Designing a nanobody against S-adenosylmethionine decarboxylase proenzyme, one edit at a time

The target is the S-adenosylmethionine decarboxylase proenzyme from a Chloroflexota bacterium.

Target sequence: MHLIIDGYHADSKKISDKSVVYDFLNKHPKEIEMTKLIEPQVYVYRGEKKQDWGISGFVLIAESHISVHTFPDRGYINIDIFSCKNFDITKSEKQVKKIFNINQIKSVVIDRGIDFEDPEEMMREMSNSRTNLSAQVMSNKEKKSGYTND
Starting binder, a nanobody (both chains are numbered sequentially): QVQLVESGGGLVQAGGSLRLSCAASGRTFGILYMGWFRQAPGKEREFVAAIIILTGSTYYADSVKGRFTISRDNAKNTVYLQMNSLKPEDTAVYYCAALAPERRGGRLSSLLYWGQGTQVTVSS

Modelled complex:
């Protein structure tokens, strides 16, 4: 069972705090009846654009994982809860909303062969920026602006 | 998309050693961790070892601590599992795994990628 949560207008203090993200990753596996395989890994991440900085973290649970990606300057948080077991989706959504003080949640449950609505284009662009940790070479060509075309 | 190719499996006597390799290719930027799982006949797939790509920190299942060592080379896209003091209980198919951010249906998701596995057989 996969739950993907997109949170909008989240509390910037909560989603910029590494300890809040760590604590969620450390405790939530037990809430879904899964055991951590490693300690949560939590990093401050800086994207190509200054406003795309945030916290990225993950924890492994058996053959599965939980991940968190935050964008404090945009008030956005993305959470992926992947479990080989069924879990109470509504409970997880409520806990996430409370922990990160999220105003609006959009979520998708992925089951075998079920399609779901695409997320917002902005979330996709921000996610691309974060997944390209060392490949963004355009910043040195645009030193005055400090930006790249992409 | 990440492709993982394992090598180094085989037959070994109890007390012996083997070294497994896993090479990652494709979109390897953003890999968060690489690691090893194993599955013995009739059992669930179980965690063996992991290495965190950014920090180099390592983690081991209790059953292999002190006997197995996970490491990676300078290219940082290949990990190794050095298996020493092998026991018949270590007999399994060993799978390489990598966790990487990926886009699915326009949404960000972190996916766990798997190799096809390599057989390790430890005879008494």
């Amino acid at each position: 069972m996969h739950l993907i949560i997109d949170g909008y207008h989240a509390d910037s203090k909560k989603i910029s705090d590494k300890s809040v993200v760590y604590d969620f990753l450390n405790k939530h596996p037990k809430e879904i009846e899964m055991t951590k395989l490693i300690e949560p890994q939590v990093y401050v991440y800086r994207g190509e654009k200054k406003q795309d900085w945030g916290i990225s973290g993950f924890v492994l649970i058996a053959e599965s994982h939980i991940s968190v990606h935050t964008f404090p300057d945009r008030g956005y948080i993305n959470i992926d809860i992947f479990s080989c077991k069924n879990f109470d989706i509504t409970k997880s959504e409520k806990q996430v909303k409370k922990i990160f003080n999220i105003n609006q949640i959009k979520s998708v449950v992925i089951d075998r062969g079920i399609d779901f609505e695409d997320p917002e284009e902005m979330m996709r662009e921000m996610s691309n920026s974060r997944t390209n940790l060392s490949a963004q070479v355009m910043s040195n060509k645009e030193k005055k602006s400090g930006y790249t075309n992409d | 998309q990440v492709q993982l190719v394992e090598s180094g499996g085989g037959l070994v006597q109890a007390g012996g050693s083997l070294r497994l390799s896993c090479a990652a290719s494709g979109r390897t930027f953003g890999i968060l961790y690489m690691g090893w799982f194993r599955q013995a006949p009739g059992k669930e797939r179980e965690f063996v070892a992991a290495i965190i790509i950014l920090t180099g920190s390592t983690y081991y299942a209790d059953s292999v601590k002190g006997r197995f060592t996970i490491s990676r080379d300078n290219a940082k896209n290949t990990v190794y599992l050095q298996m020493n003091s092998l026991k018949p209980e270590d007999t399994a198919v060993y799978y390489c795994a990598a966790l990487a951010p990926e886009r699915r249906g326009g949404r960000l998701s972190s996916l766990l990628y798997w190799g096809q596995g390599t057989q390790v057989t430890v005879s008494s």

Everything below is computed, not measured: the structures are models, and each design was judged better or worse by a structure prediction model's view of the interface, not by a binding assay.

1. The first design made two edits to the starting nanobody, tyrosine 33 to phenylalanine in CDR1 and leucine 99 to threonine in CDR3. It is predicted to bind more weakly, so the starting nanobody remained the running best. Before the edits, Tyr33 lay against the target's Phe58 and Leu60, and Leu99 against the target's Phe58 and His65. Afterwards the model could not place either new side chain reliably. Threonine is smaller and more polar than leucine, which may suit the greasy face of Phe58 poorly, but the two edits came together and the loss can't be assigned to one of them.

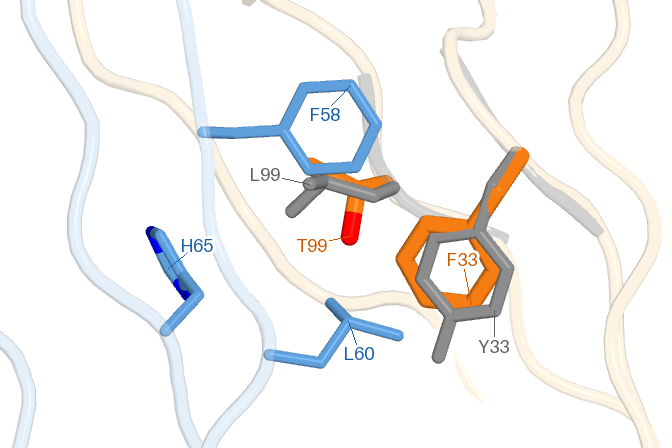
Tyrosine 33 to phenylalanine and leucine 99 to threonine, laid onto the earlier design's pose near target residues Phe58, Leu60 and His65, with old side chains in gray, new ones in orange and the target in blue. Only one of the repeated predictions is pictured each time, with dashes for its possible hydrogen bonds; a bond that most other predictions lack is treated as absent in the text.

2. Next came a single edit in CDR1, leucine 32 to methionine. The modelled interaction gets stronger, and this design became the running best. Leu32 had rested on the target's Phe58, and Met32 does the same, so one hydrophobic side chain replaced another without losing its partner. Further away, the binder's Arg103 no longer sat close to the target's Arg124, and the binder's Arg107 gave up its contact with the target's Val108. Less crowding of two positive charges may be part of the gain, though the contacts at position 32 itself hardly explain it.

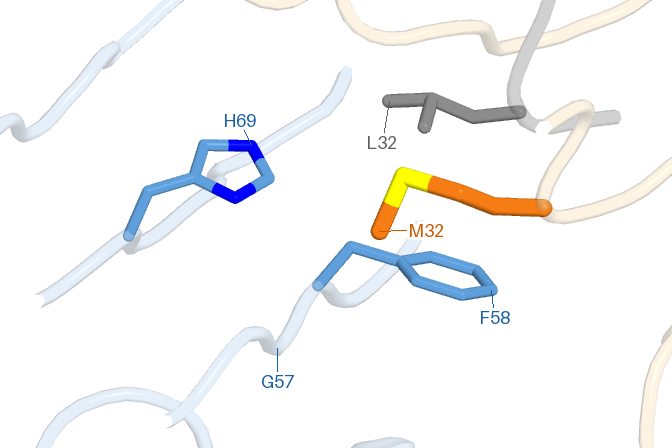
Leucine 32 to methionine, beside target residues Gly57, Phe58 and His69.

3. This design changed tyrosine 59 to arginine, at the end of CDR2. It is expected to be a much weaker binder, and the running best stayed as it was. Tyr59 had done two jobs at once: its side chain lay against the target's Ile38 and also formed a hydrogen bond to the target's Gln41. With arginine there, the model found no dependable position for the side chain. A likely reason is that a charged, non-aromatic chain is a poor replacement for a ring resting on a hydrophobic isoleucine.

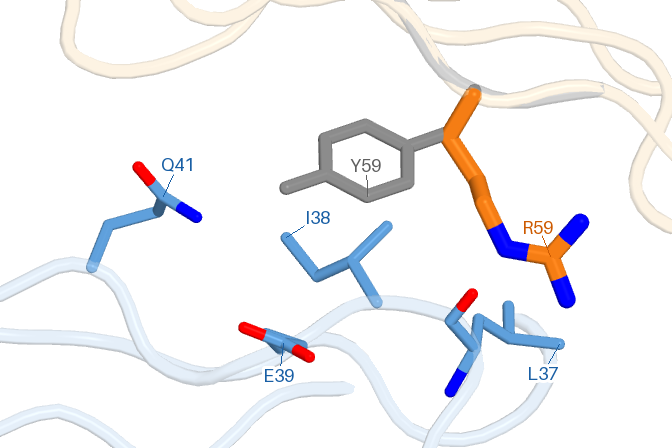
Tyrosine 59 to arginine, laid onto the earlier design's pose near target residues Leu37, Ile38, Glu39 and Gln41.

4. Serine 110 to threonine, in CDR3, was the next edit. It is predicted to stabilize the complex by a large margin, and it was carried forward as the running best. Ser110 already made backbone hydrogen bonds to the target's His65 and Asp80, as well as hydrogen bonds to the target's Ser67 and His69. Thr110 kept all of these and added side-chain contact with Ser67. Threonine has the same hydroxyl group as serine plus one extra methyl, so the probable benefit is a little more contact at no cost in polar bonding.

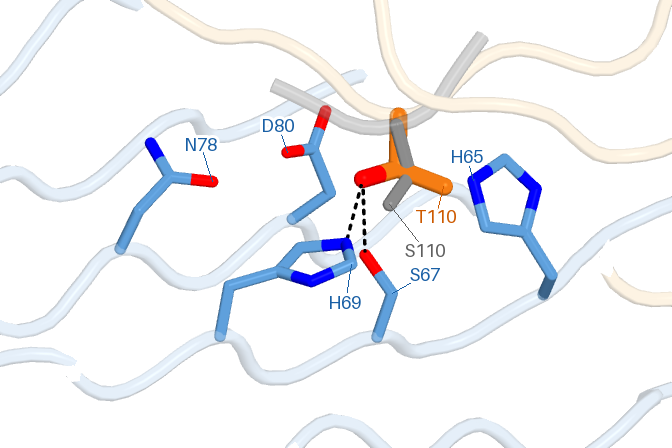
Serine 110 to threonine, with the old binder laid onto the new pose, near target residues His65, Ser67, His69, Asn78 and Asp80.

5. Here arginine 27, in CDR1, became methionine. The predicted effect is negative, and the edit was dropped. Neither Arg27 nor Met27 held a lasting contact with the target, so the cause isn't local. The whole modelled pose moved: the binder's Arg103 picked up the target's Ala135 and Leu108 picked up the target's Met138, while Thr110 lost its hydrogen bond to the target's Ser67. That lost bond may have contributed, but the contacts don't really explain the result.

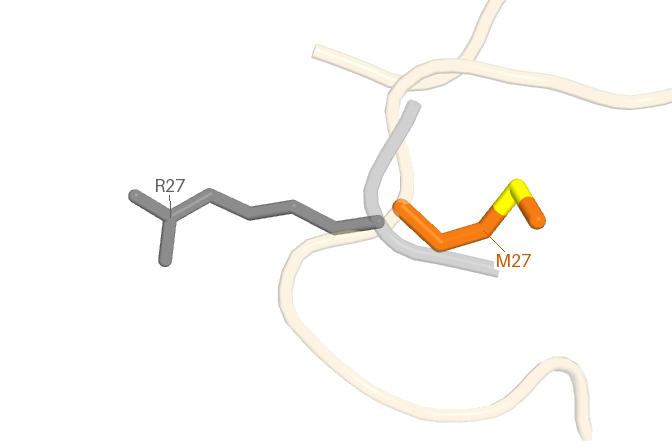
Arginine 27 to methionine, with the old binder laid onto the new pose and no target residue close enough to be drawn.

6. Two CDR3 edits were made together, proline 101 to tyrosine and leucine 111 to isoleucine. This design is predicted to bind far more weakly, and the running best did not change. Position 101 only grazed the target's His69, both before and after. Leu111 had lightly touched the target's His2 and His65, and Ile111 touched only His65. The pose also shifted, and the binder's Leu108 came away from the target's Asn78. Tyrosine is much bulkier than proline and may have disturbed the loop, but these small contact changes don't account for so large a drop, nor do they say which edit was to blame.

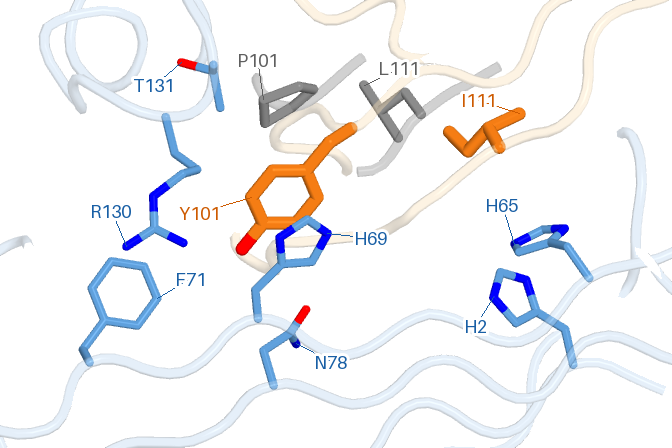
Proline 101 to tyrosine and leucine 111 to isoleucine, near target residues His2, His65, His69, Phe71, Asn78, Arg130 and Thr131.

7. This design paired tyrosine 33 to phenylalanine in CDR1 with leucine 112 to isoleucine in CDR3. The modelled interaction gets stronger, and both edits went into the running best. Phe33 kept the tyrosine's contacts with the target's Phe58 and Leu60. Leu112 had merely skimmed the target's Glu63, Ser64 and His65, whereas Ile112 sat firmly against Ser64 and His65. Elsewhere the binder's Phe29 reached the target's Tyr45 and Leu108 reached the target's Phe71, though Thr110 lost its hydrogen bond to Ser67. The fuller contact at 112 is a plausible source of the gain, but the pair was never separated.

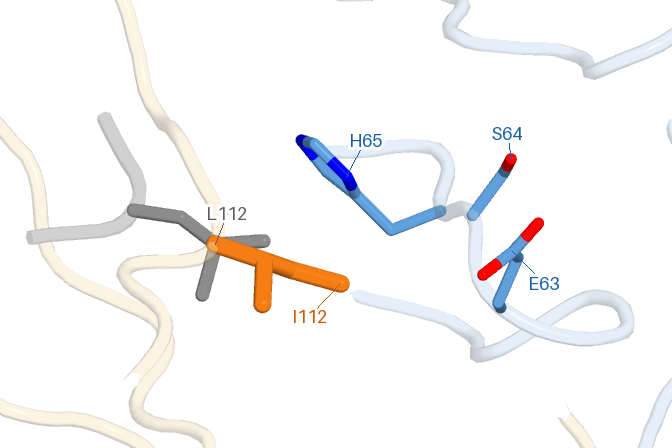
Leucine 112 to isoleucine, near target residues Glu63, Ser64 and His65.

8. Threonine 110 was then changed to proline. This is predicted to destabilize the complex badly, and the threonine stayed. Thr110 had made backbone hydrogen bonds to the target's His65 and Asp80, a hydrogen bond to His69, and contact with Ser67. Pro110 still touched Ser67 and His69, but every one of those hydrogen bonds was gone. Proline's backbone is less able to form hydrogen bonds than that of other residues, which probably explains much of the loss. The pose shifted too, costing the binder's Phe29 its contact with Tyr45 and Met32 its contacts with Ser56 and Gly57.

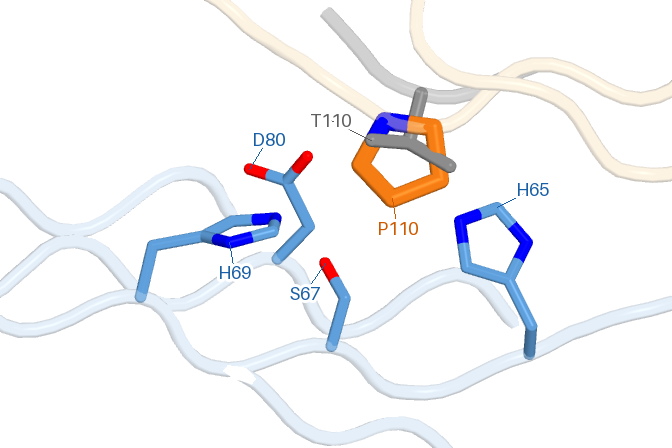
Threonine 110 to proline, with the old binder laid onto the new pose, near target residues His65, Ser67, His69 and Asp80.

9. The same position was edited again, threonine 110 to valine. It is expected to be a much weaker binder, so threonine was kept once more. Val110 preserved the backbone hydrogen bonds to the target's His65 and Asp80, and it even spread its contact over His65, Ser67 and His69. What it lacked was the hydrogen bond to His69. Valine is close to threonine in size but has no hydroxyl, so the loss of that polar group is the likeliest local cause. The shifted pose again lost Phe29's contact with Tyr45 and Met32's with Ser56 and Gly57, while the binder's Ser109 gained a hydrogen bond to the target's His2.

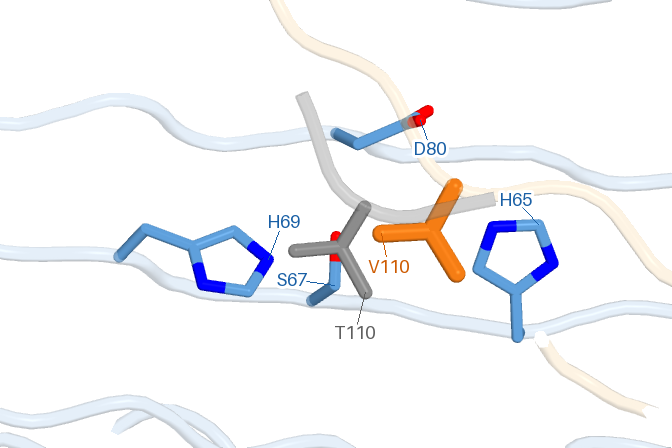
Threonine 110 to valine, near target residues His65, Ser67, His69 and Asp80.

10. Leucine 99, in CDR3, was shortened to valine. The modelled interaction gets much weaker, and the running best was unchanged. Leu99 had nestled against the target's Phe58 and His65, and the model could not settle on a position for Val99. Both residues are hydrophobic, so polarity is not the issue. Valine is smaller, and it may simply fill this spot less well.

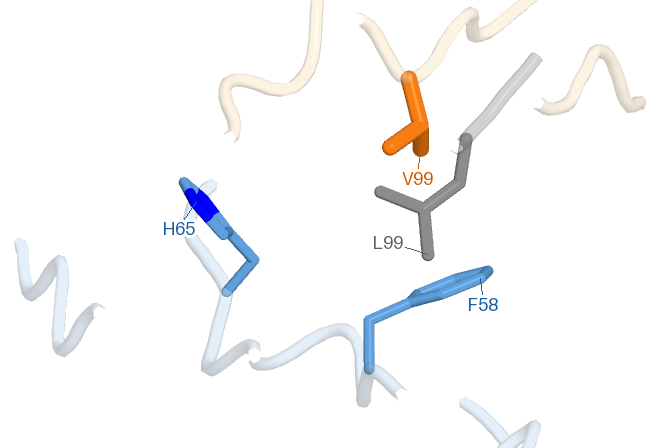
Leucine 99 to valine, near target residues Phe58 and His65.

11. In this design, arginine 107 of CDR3 became glutamate, which reverses its charge. It is predicted to bind far more weakly, and the edit was not kept. Arg107 had formed a salt bridge with the target's Asp6 and rested on Val108. Glu107 held no lasting contact with the target. Two negative charges repel, so glutamate would be unwelcome beside Asp6. The pose moved as well, with Phe29 losing Tyr45, and Met32 losing Ser56 and Gly57.

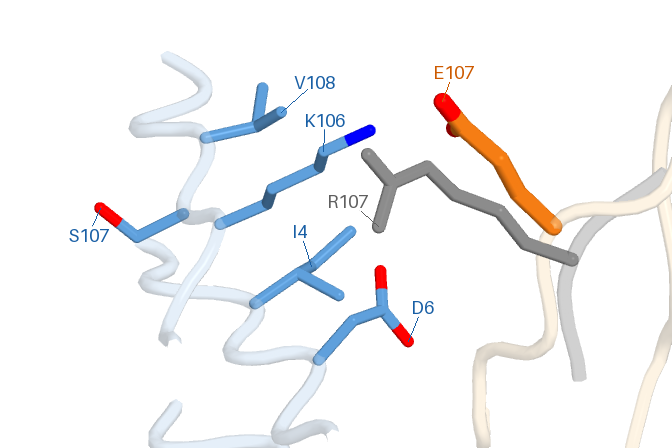
Arginine 107 to glutamate, near target residues Ile4, Asp6, Lys106, Ser107 and Val108.

12. Two CDR3 arginines were replaced at once, arginine 103 with histidine and arginine 107 with tyrosine. The predicted effect is negative, and both arginines stayed. Arg103 had lain against the target's Leu133, and His103 touched nothing consistently. Tyr107 found a new neighbor in the target's Met126 but gave up the salt bridge with Asp6 and the contact with Val108. Losing the charge pairing with Asp6 is a reasonable explanation, though the shared edit and a shifted pose leave it uncertain.

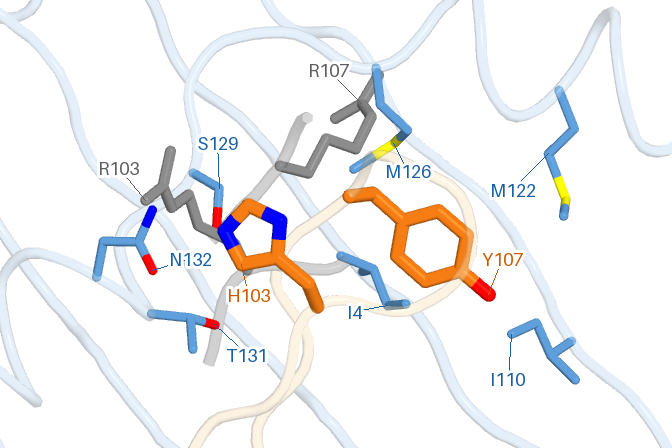
Arginine 103 to histidine and arginine 107 to tyrosine, near target residues Ile4, Ile110, Met122, Met126, Ser129, Thr131 and Asn132.

13. Phenylalanine 29, in CDR1, was changed to valine. The predicted binding is about the same, and the running best was retained. Phe29 had touched the target's Tyr45, Ala135, Ser145 and Gly146. In a shifted pose, Val29 instead met Asn132, Leu133 and Ser134. The binder's Phe37 gained the target's Leu37, while Met32 lost Ser56. One set of contacts seems to have been traded for another of similar worth.

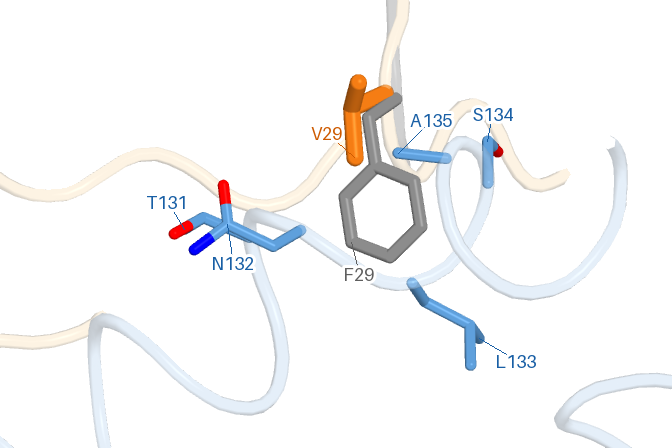
Phenylalanine 29 to valine, with the old binder laid onto the new pose, near target residues Thr131, Asn132, Leu133, Ser134 and Ala135.

14. Two CDR1 edits followed, phenylalanine 29 to leucine and phenylalanine 33 to arginine. Together they are expected to make a much weaker binder, and neither was carried forward. Phe29 had its contacts with Tyr45, Ala135, Ser145 and Gly146, and Phe33 lay on the target's Phe58 and Leu60. The model placed neither replacement with confidence. A positive charge facing two hydrophobic residues is the more obvious problem, but nothing here isolates it from the change at 29.

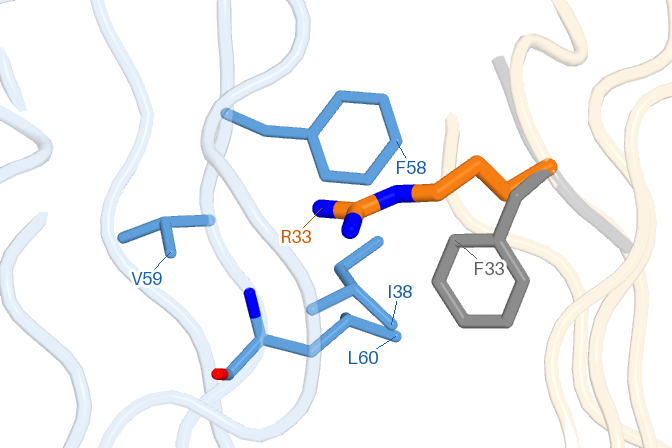
Phenylalanine 33 to arginine, laid onto the earlier design's pose near target residues Ile38, Phe58, Val59 and Leu60.

15. Leucine 99 was edited to histidine. This is predicted to destabilize the complex strongly, and leucine remained. Its contacts with the target's Phe58 and His65 were not reliably replaced, since the position of His99 was itself uncertain. Histidine has a ring, but it is more polar than leucine, which may make it a poor partner for Phe58.

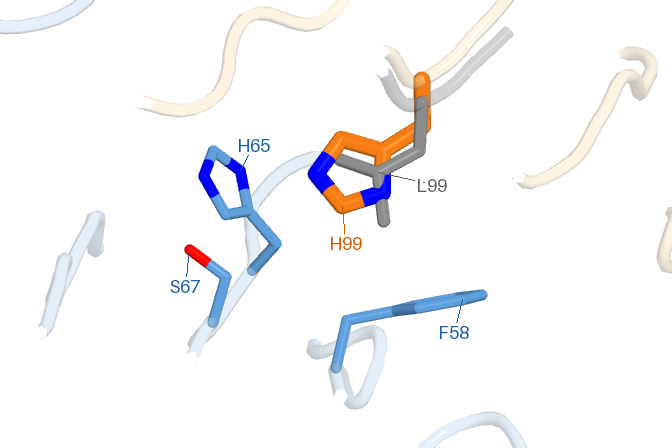
Leucine 99 to histidine, near target residues Phe58, His65 and Ser67.

16. The last edit was arginine 103 to lysine, in CDR3. Predicted binding is essentially unchanged, so the running best kept its arginine. Arg103 had rested on the target's Leu133. Lys103 turned to Ser127 and formed a hydrogen bond to Asn128. Phe29 exchanged Tyr45 for Asn132, and Arg107 lost Val108. Lysine keeps the positive charge, and the new contacts seem roughly to offset the old ones.

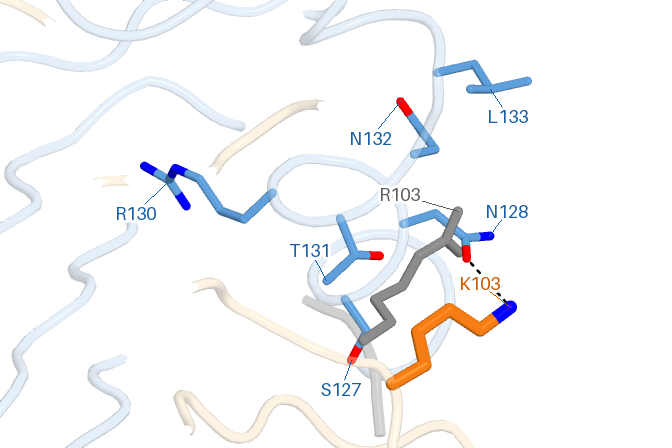
Arginine 103 to lysine, near target residues Ser127, Asn128, Arg130, Thr131, Asn132 and Leu133.

The overall best was therefore the design from paragraph 7, which carries methionine 32, phenylalanine 33, threonine 110 and isoleucine 112. It is predicted to bind far more tightly than the starting nanobody.

Final binder sequence: QVQLVESGGGLVQAGGSLRLSCAASGRTFGIMFMGWFRQAPGKEREFVAAIIILTGSTYYADSVKGRFTISRDNAKNTVYLQMNSLKPEDTAVYYCAALAPERRGGRLSTLIYWGQGTQVTVSS

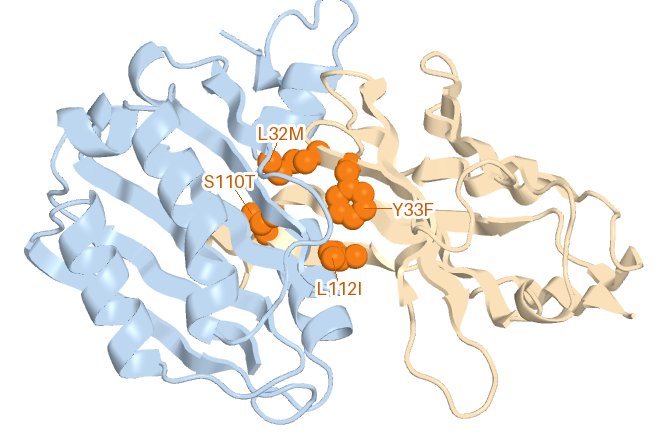
The whole final complex, with the target in pale blue, the binder in pale orange and the side chains that differ from the start shown as orange spheres.

What does this target seem to want from a binder? Around its Phe58, the predictions favor hydrophobic side chains of the right size. Leucine at 99 had no good substitute: valine and histidine were each much worse alone, and threonine was worse alongside another edit. Methionine was preferred to leucine at 32. At 33, phenylalanine appeared in both a better and a worse pair, so its own effect is unknown, and arginine there belonged to a much weaker pair. Isoleucine at 112 gained contact with Ser64 and His65, but was only tried with the change at 33.

Position 110 needs both a backbone that can hydrogen bond to His65 and Asp80 and a side chain with a hydroxyl. Threonine did better than serine, and proline and valine each failed in the predictions by a wide margin.

Near Asp6, the predictions favor a positive charge at 107. Glutamate is one to avoid, and tyrosine looked unfavorable too, though it was tested with a second edit. At 59, tyrosine suits Ile38 and Gln41, and arginine does not.

Positions 29 and 103 look more forgiving: valine at 29 and lysine at 103 changed little. Arginine 27 is worth keeping despite having no lasting contact, and proline 101 and leucine 111 are best not changed together. The salt bridge between the binder's Arg45 and the target's Glu63 is also in the final model, but no edit tested it.